# Fitting a nanobody to an Xcc1710-like domain

How does a binder cover a surface where oily side chains lie among charged ones and exposed backbone? Burying nonpolar groups is generally favorable, but polar groups that lose their water need new partners. A site on the Xcc1710-like domain-containing protein from a Gammaproteobacteria bacterium poses this problem for a 121-residue nanobody. Every structure here is modeled, and every binding outcome is a prediction rather than a measurement.

Target sequence: MKETYNSLIESVGSGKIQYQGKWYEESLIIGIDKIIYPWKHPGVADLEVSDFESAFEGNTEVILLGTGRKQVFPDTHLVTKILKRGVGIEVMDSKSACRTFNLLVSEYRRPLAMLMLE

Starting binder: QVQLVESGGGLVQPGGSLRLSCAASGRILRYFSTNWVRQPPGKGLEWVSGISAILGTATYADSVEGRFTIIRDNDKKMVYLQMTSLKTEDTAVYYCAKGFIAGGGVAIAYEGQGTQVTVSS

In silico complex, binder last:
Amino acid sequence: MKETYNSLIESVGSGKIQYQGKWYEESLIIGIDKIIYPWKHPGVADLEVSDFESAFEGNTEVILLGTGRKQVFPDTHLVTKILKRGVGIEVMDSKSACRTFNLLVSEYRRPLAMLMLE
Amino acid sequence: QVQLVESGGGLVQPGGSLRLSCAASGRILRYFSTNWVRQPPGKGLEWVSGISAILGTATYADSVEGRFTIIRDNDKKMVYLQMTSLKTEDTAVYYCAKGFIAGGGVAIAYEGQGTQVTVSS
């Protein structure tokens, strides 16, 4: 029995992703050892620190915020608060966030992908 | 605990070059961007350059683009600012800072003590 199978995002399609053999069609959060689905969030401009609590409750090194089809930057005051908690954050379109998640997982890091689909 | 230590400042003539160094120690902030900000005499802080954490994308303020180069050495855990064609307007205290580079601005979480750069005849 092999327990070293990948925990990589397997496919990214129009408004959906495949992870661990399952398709997800709503926004979600994927970490090394957790999945939050569906992820109910406001638009990027209305995000608050409380929307990131799952990143602060574990060993997350970096948040990968996938903002959908295009990169949308959150408010810099919000980002400062997140950084002050000791967790990095990168903002990109959701497809890029999936690719970056896979890269970091393959490097044995602890990313948390927060993926807005659509 | 995070410590950022800048070095490499000094007195240089206009047209000259300097290389600033930033060493990080303590808690590893692997996924924070590294930035240079400066404070000219009697003025507020001004962002100079930054390099993103994961992709290593370098960005520059218009006033220094083409003259300054930000360089990251992950093996030595160092970031440098190579400055060339220095002008008297570049005179400032330069700070190394950890944060996040966003379109239209930068969020700064940690900064060092600064190193003085003086460009004067």

Numbering runs sequentially along each chain, without an antibody scheme. Each variant changes the working design, the best binder so far, and is judged against it.

## Near the target's loops and K84

Would changing Y to D at position 110 give a better binder? No, the prediction is a worse one. Binder Y110 only grazes target L83 and K84, and the variant cannot be placed reliably, so the contacts leave the loss unexplained.

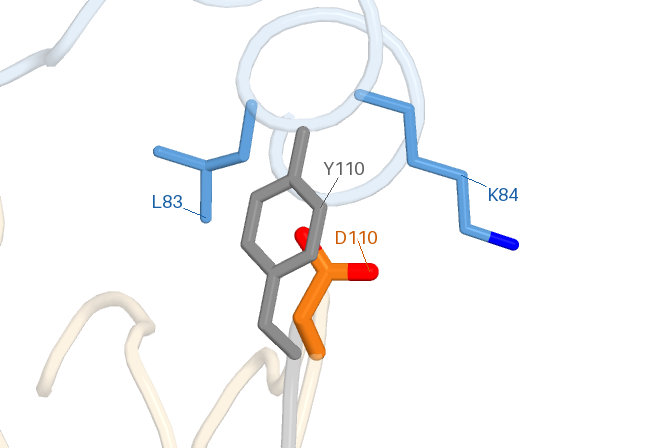
Y to D at position 110 beside target L83 and K84, with the old side chain gray, the new one orange and target residues blue. The close-ups each come from a single predicted structure, whose polar contacts are dashed; the text counts only contacts that most of the models share.

Does the variant with I to N at position 28 bind the target more or less tightly than the working design? Far more tightly, by prediction. The isoleucine has no stable contact, whereas the asparagine rests against target E61 and hydrogen-bonds to the backbones of E61 and G86. Its amide plausibly anchors the binder's first loop, outweighing a lost contact between binder F100 and target F73. N28 joins the working design.

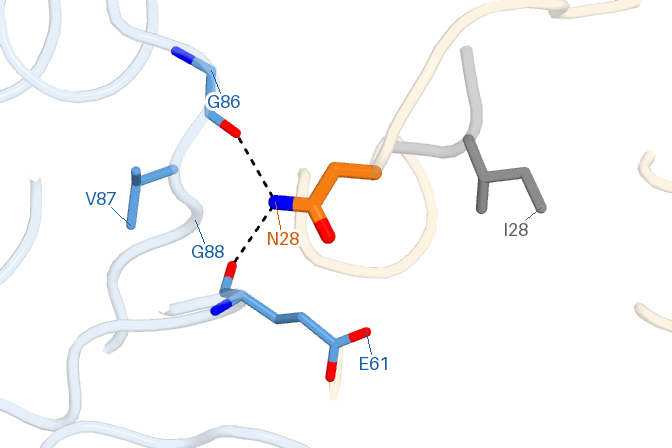
I to N at position 28, with target E61, G86, V87 and G88.

Is R to T at position 30 worth making for tighter binding? No, it is predicted to bind far worse. Binder R30 lies against target R109 despite their shared positive charge, and the threonine variant has no dependable placement. Arginines can stack, so that contact may be worth more than the repulsion costs.

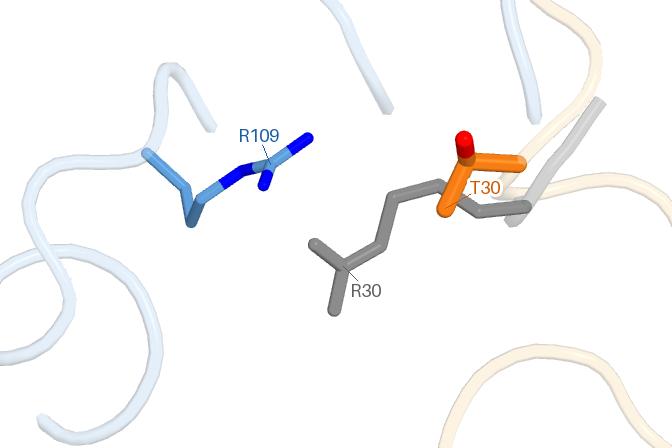
R to T at position 30, with target R109.

How does binding shift with R to L at position 30 and Y to A at position 110? Predicted binding falls steeply, and the modeled complex becomes uncertain. Leucine may be a poor substitute for arginine beside target R109, but the light touch of binder Y110 on target L83 and K84 is altered too.

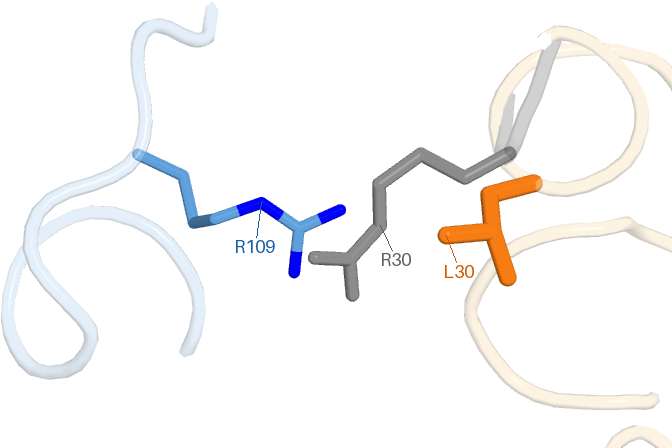
R to L at position 30, with target R109.

## Along the target's helices and strands

Would G to T at position 105 with A to L at position 107 beat the working design? It is predicted to fall far short. Position 105 skims target T76 either way, while leucine adds T76 to alanine's contact with target V79. Binder F100 regains target F73 and binder Y110 bonds to the target K84 backbone, but binder N28 loses its bond to target E61. Extra bulk may therefore disturb the fit elsewhere.

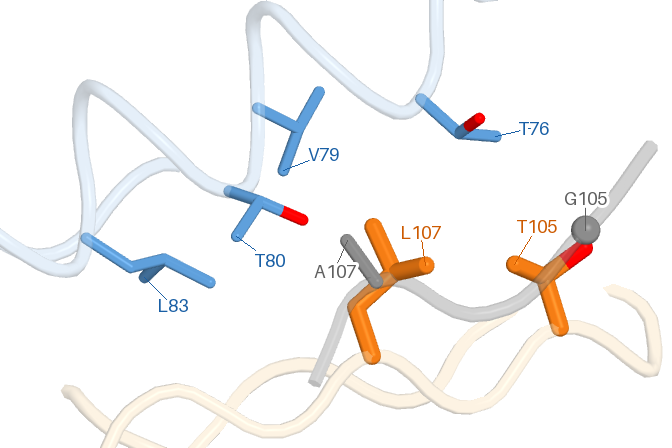
G to T at position 105 and A to L at position 107, with target T76, V79, T80 and L83.

Do I to N at position 54 and A to M at position 109 damage the interface? Yes, predicted binding suffers badly. Binder I54 lies on target E90 and T100, and binder A109 on target L83. The variant has no clear placement, and either lost nonpolar surface or crowding could be responsible.

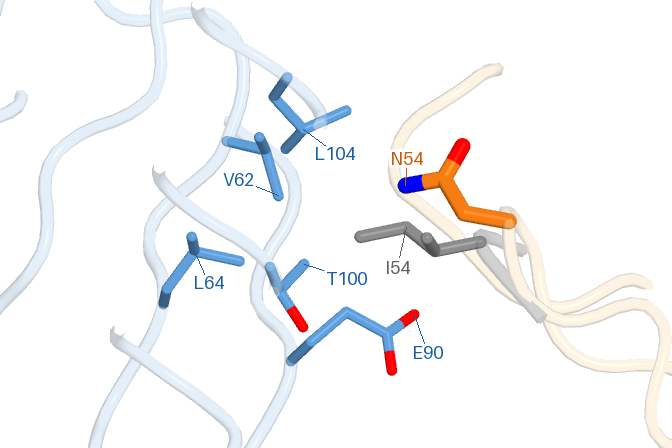
I to N at position 54, overlaid on the earlier pose, with target V62, E90, T100 and L104.

Would G to Y at position 104 with Y to M at position 110 give a better binder? No, a far worse one is predicted, with its placement in doubt. Binder G104 only brushes target F73, and binder Y110 is similarly peripheral. The contacts explain little, though the loop may need glycine's flexibility.

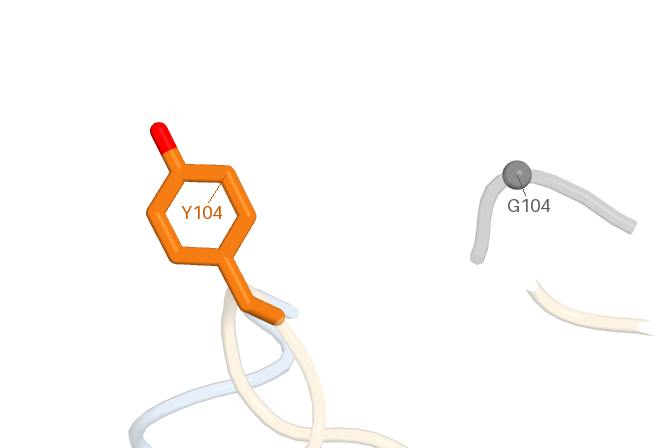
G to Y at position 104, overlaid on the earlier pose, with no target residue close enough to draw.

Does the variant with S to T at position 52 bind the target better or worse than the working design? Better; predicted binding improves. Neither residue holds a steady target contact, but binder F100 meets target F73 again. The added methyl group may act indirectly by settling the binder's loops. T52 is carried forward.

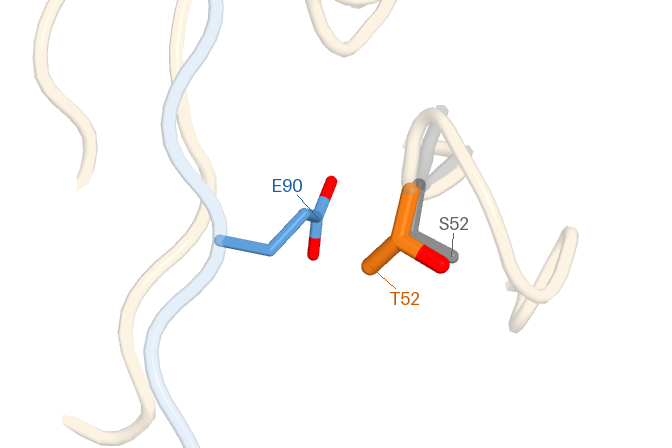
S to T at position 52, with target E90.

Is A to K at position 107 worth synthesizing? No, it is expected to bind far worse. Alanine sits against target V79, while the lysine variant finds no reliable fit. A long, charged side chain probably suits this close nonpolar contact poorly.

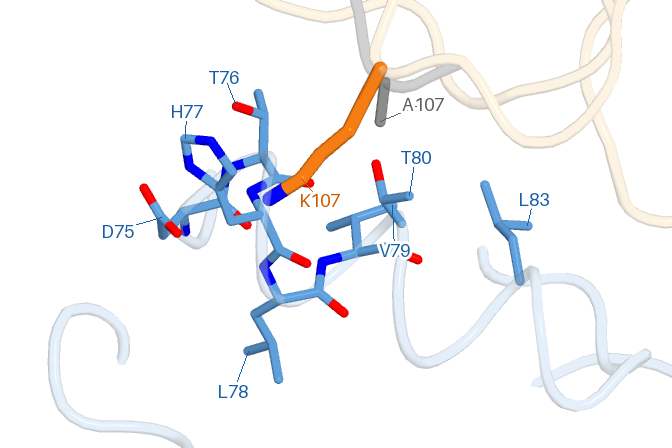
A to K at position 107, overlaid on the earlier pose, with target T76, V79, T80 and L83.

## The binder's first and third loops

How does binding respond to R to I at position 30 and Y to L at position 31? It drops sharply in the prediction, leaving no trustworthy arrangement. The variant gives up both the arginine beside target R109 and the aromatic ring over target E61 and V62, so their separate costs are unknown.

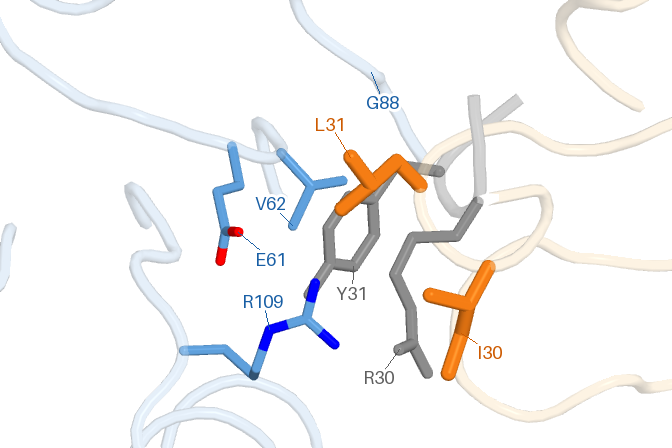
R to I at position 30 and Y to L at position 31, with target E61, V62, G88 and R109.

Would N to G at position 28 with F to K at position 32 outperform the working design? No, it is computed to be far weaker, with an unresolved fit. Glycine removes the amide that bonds to target E61 and G86. Lysine brings charge where phenylalanine covers target L83, G86, V87 and G88. Either could be costly.

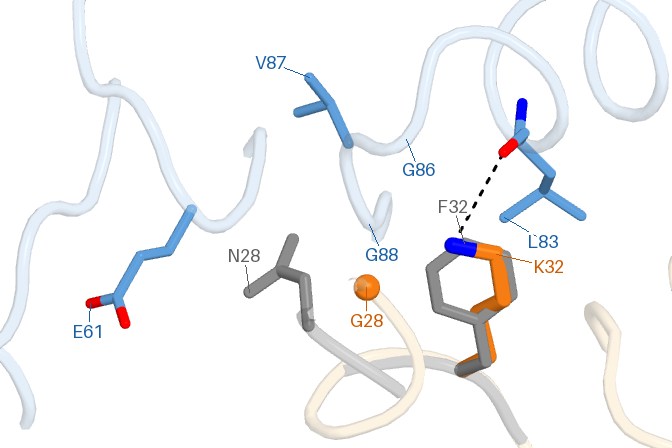
N to G at position 28 and F to K at position 32, with target E61, L83, G86, V87 and G88.

Do G to L at position 103 and V to N at position 106 harm the interface? Yes, modeled binding suffers greatly, and the placement is uncertain. Binder G103 scarcely reaches target F73 and binder V106 has no steady partner, so altered loop shape seems likelier than lost contact.

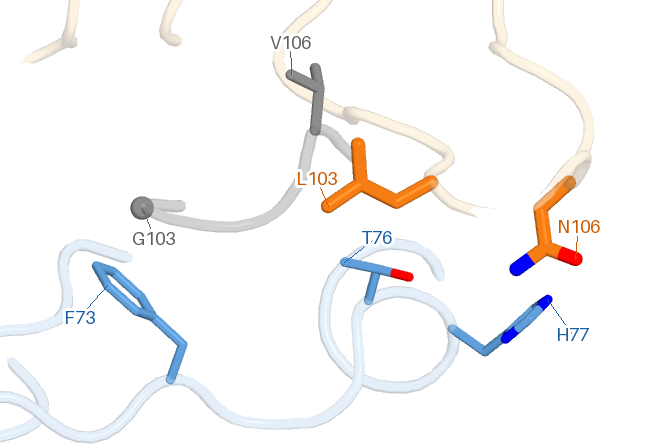
G to L at position 103 and V to N at position 106, overlaid on the earlier pose, with target F73, T76 and H77.

## Around target F73, L83 and E90

Would A to G at position 53 with A to V at position 109 improve the binder? No, it is predicted to be far worse, with no settled fit. Binder A53 just reaches target E90, while binder A109 touches target L83 and makes a backbone hydrogen bond to target K84. Branched valine may crowd that approach, or glycine may loosen the second loop.

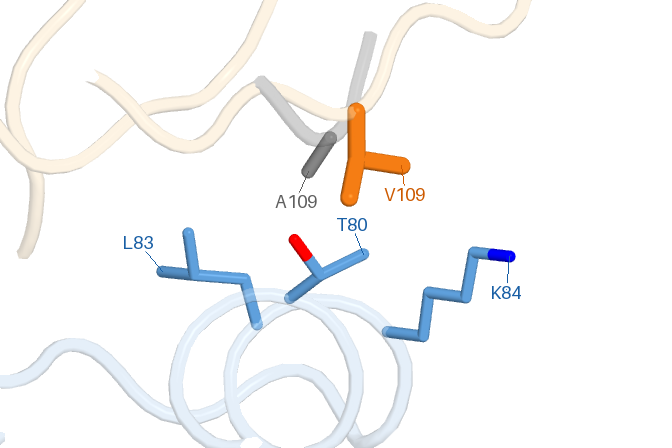
A to V at position 109, with target T80, L83 and K84.

Does the variant with I to Y at position 54 bind better or worse? Far worse, by prediction. Isoleucine fits against target E90 and T100, but the tyrosine variant cannot be positioned with confidence. Its long, rigid ring may not fit the space.

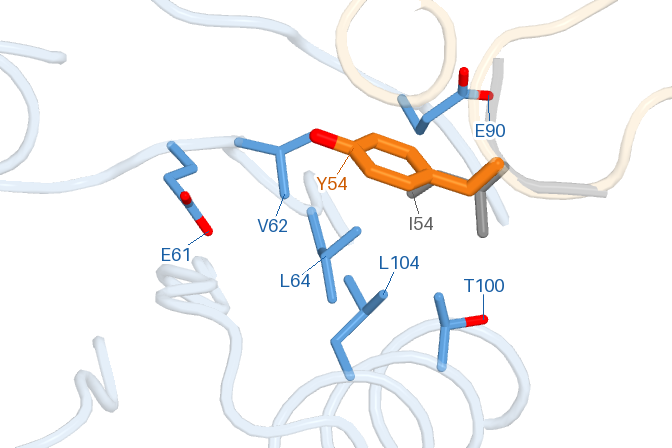
I to Y at position 54, overlaid on the earlier pose, with target V62, E90, T100 and L104.

Is F to H at position 32 with V to W at position 106 worth building? No, far weaker binding is predicted, and the new contacts are uncertain. Histidine is more polar than the phenylalanine spanning target L83 and G86 through G88, which may hurt. So may bulky tryptophan at a position with no steady contact.

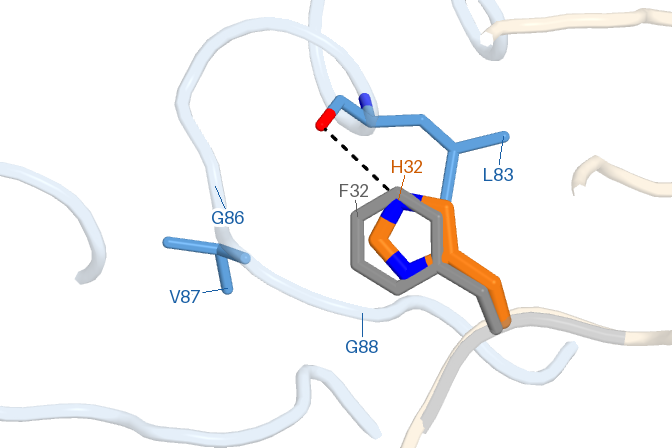
F to H at position 32, with target L83, G86, V87 and G88.

How does binding shift with T to K at position 52 and A to F at position 107? It shifts far downward in the prediction. Lysine forms a salt bridge with target E90, and position 107 trades target V79 for T76. The binder moves, its Y31 gaining target G86 and V87 while its N28 leaves target E61 and G86 for the K84 backbone. The salt bridge apparently cannot repay that displacement.

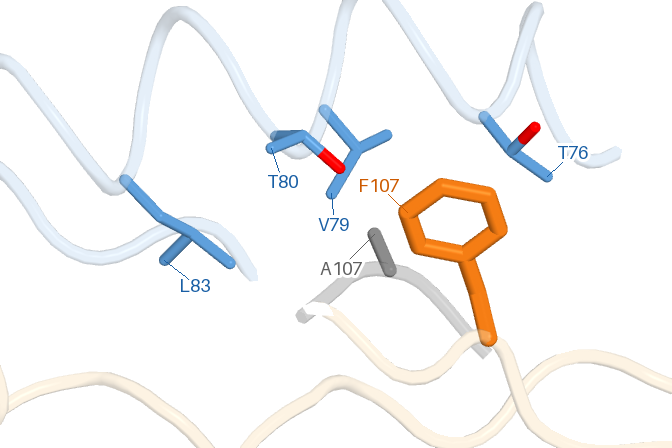
A to F at position 107, with target T76, V79, T80 and L83.

Would F to A at position 100 with G to Q at position 105 beat the working design? Yes, by a large predicted margin. Phenylalanine presses on target F73, V79, I89 and V91, whereas alanine only skims that patch. Glutamine now lies against F73, binder A102 gains target Q71 and V91, and binder I54 gains target L104. Removing the ring may let the binder settle closer, although neither change is tested alone. Both are kept.

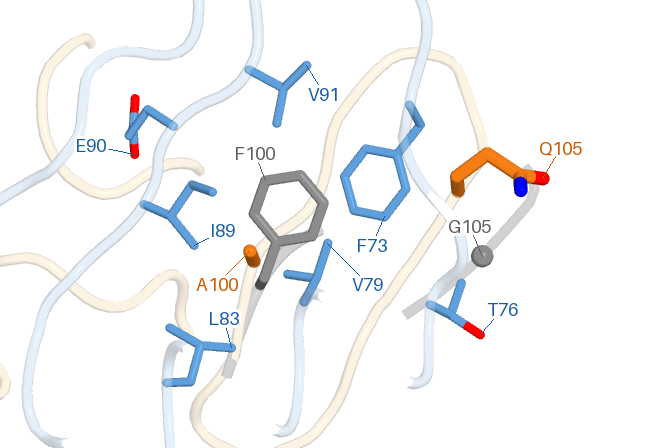
F to A at position 100 and G to Q at position 105, with target F73, V79, I89 and V91.

Do N to T at position 28 and F to L at position 32 damage the interface? Yes, predicted binding suffers. Threonine loses the hydrogen bonds to target E61 and G86, and leucine keeps target L83 but loses V87 and G88. Both losses plausibly contribute.

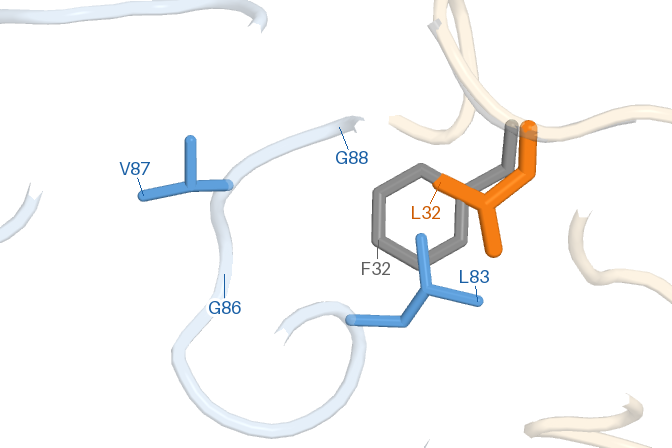
F to L at position 32, with target L83, G86, V87 and G88.

Would I to Y at position 54 with V to T at position 106 give a better binder? No, a far worse one is predicted, without a reliable placement. Binder I54 now touches target V62, E90, T100 and L104 and makes a backbone hydrogen bond to E90, while binder V106 only grazes target T76. Tyrosine is the likelier cause, given its earlier result alone.

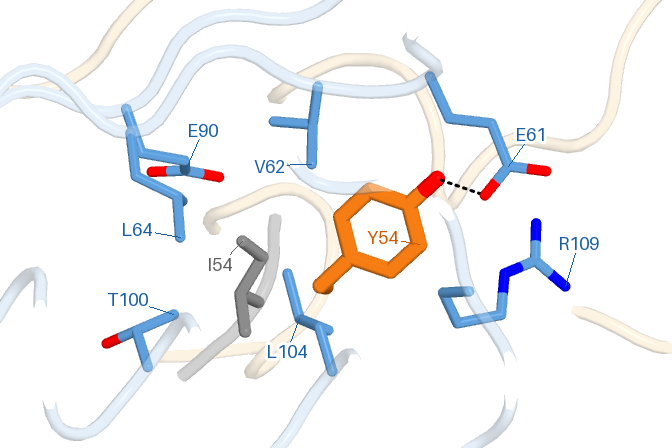
I to Y at position 54, with target V62, E90, T100 and L104.

## The whole interface

The best design overall carries I to N at position 28, S to T at position 52, F to A at position 100 and G to Q at position 105. Its interface is modeled confidently, and it is predicted to bind far better than the start.

Final binder: QVQLVESGGGLVQPGGSLRLSCAASGRNLRYFSTNWVRQPPGKGLEWVSGITAILGTATYADSVEGRFTIIRDNDKKMVYLQMTSLKTEDTAVYYCAKGAIAGGQVAIAYEGQGTQVTVSS

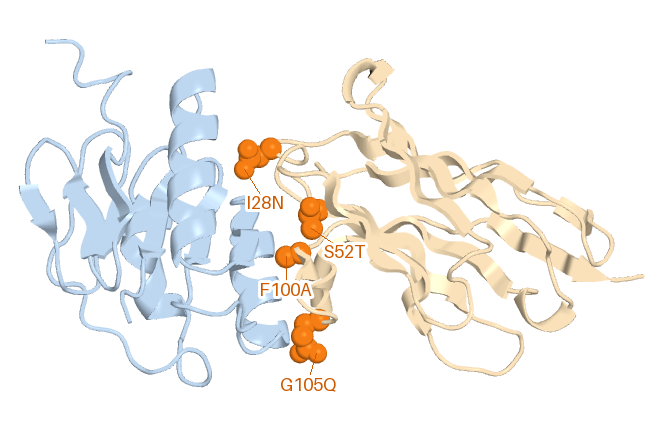
The final complex, with the target pale blue, the binder pale orange and side chains that differ from the start as orange spheres.

In the binder's first loop, the predictions favor an amide at 28 for the backbone of target E61 and G86, and arginine at 30 despite nearby target R109. They also favor keeping aromatic rings at 31, over target E61 and V62, and at 32, over target L83, V87 and G88, though these are only changed alongside other positions. The second loop does best with threonine at 52 and aliphatic isoleucine at 54, the latter against target V62, E90, T100 and L104.

In the third loop, the predictions favor alanines at 100, 102, 107 and 109 and glutamine at 105 against target F73. Small side chains probably help the binder backbone at 108 and 109 reach target T80 and K84. The changes to avoid are bulk or charge at 107, tyrosine at 54, threonine at 30 and aspartate at 110. Paired changes also suggest caution about enlarging the binder's A109 or replacing its glycines at 103 and 104.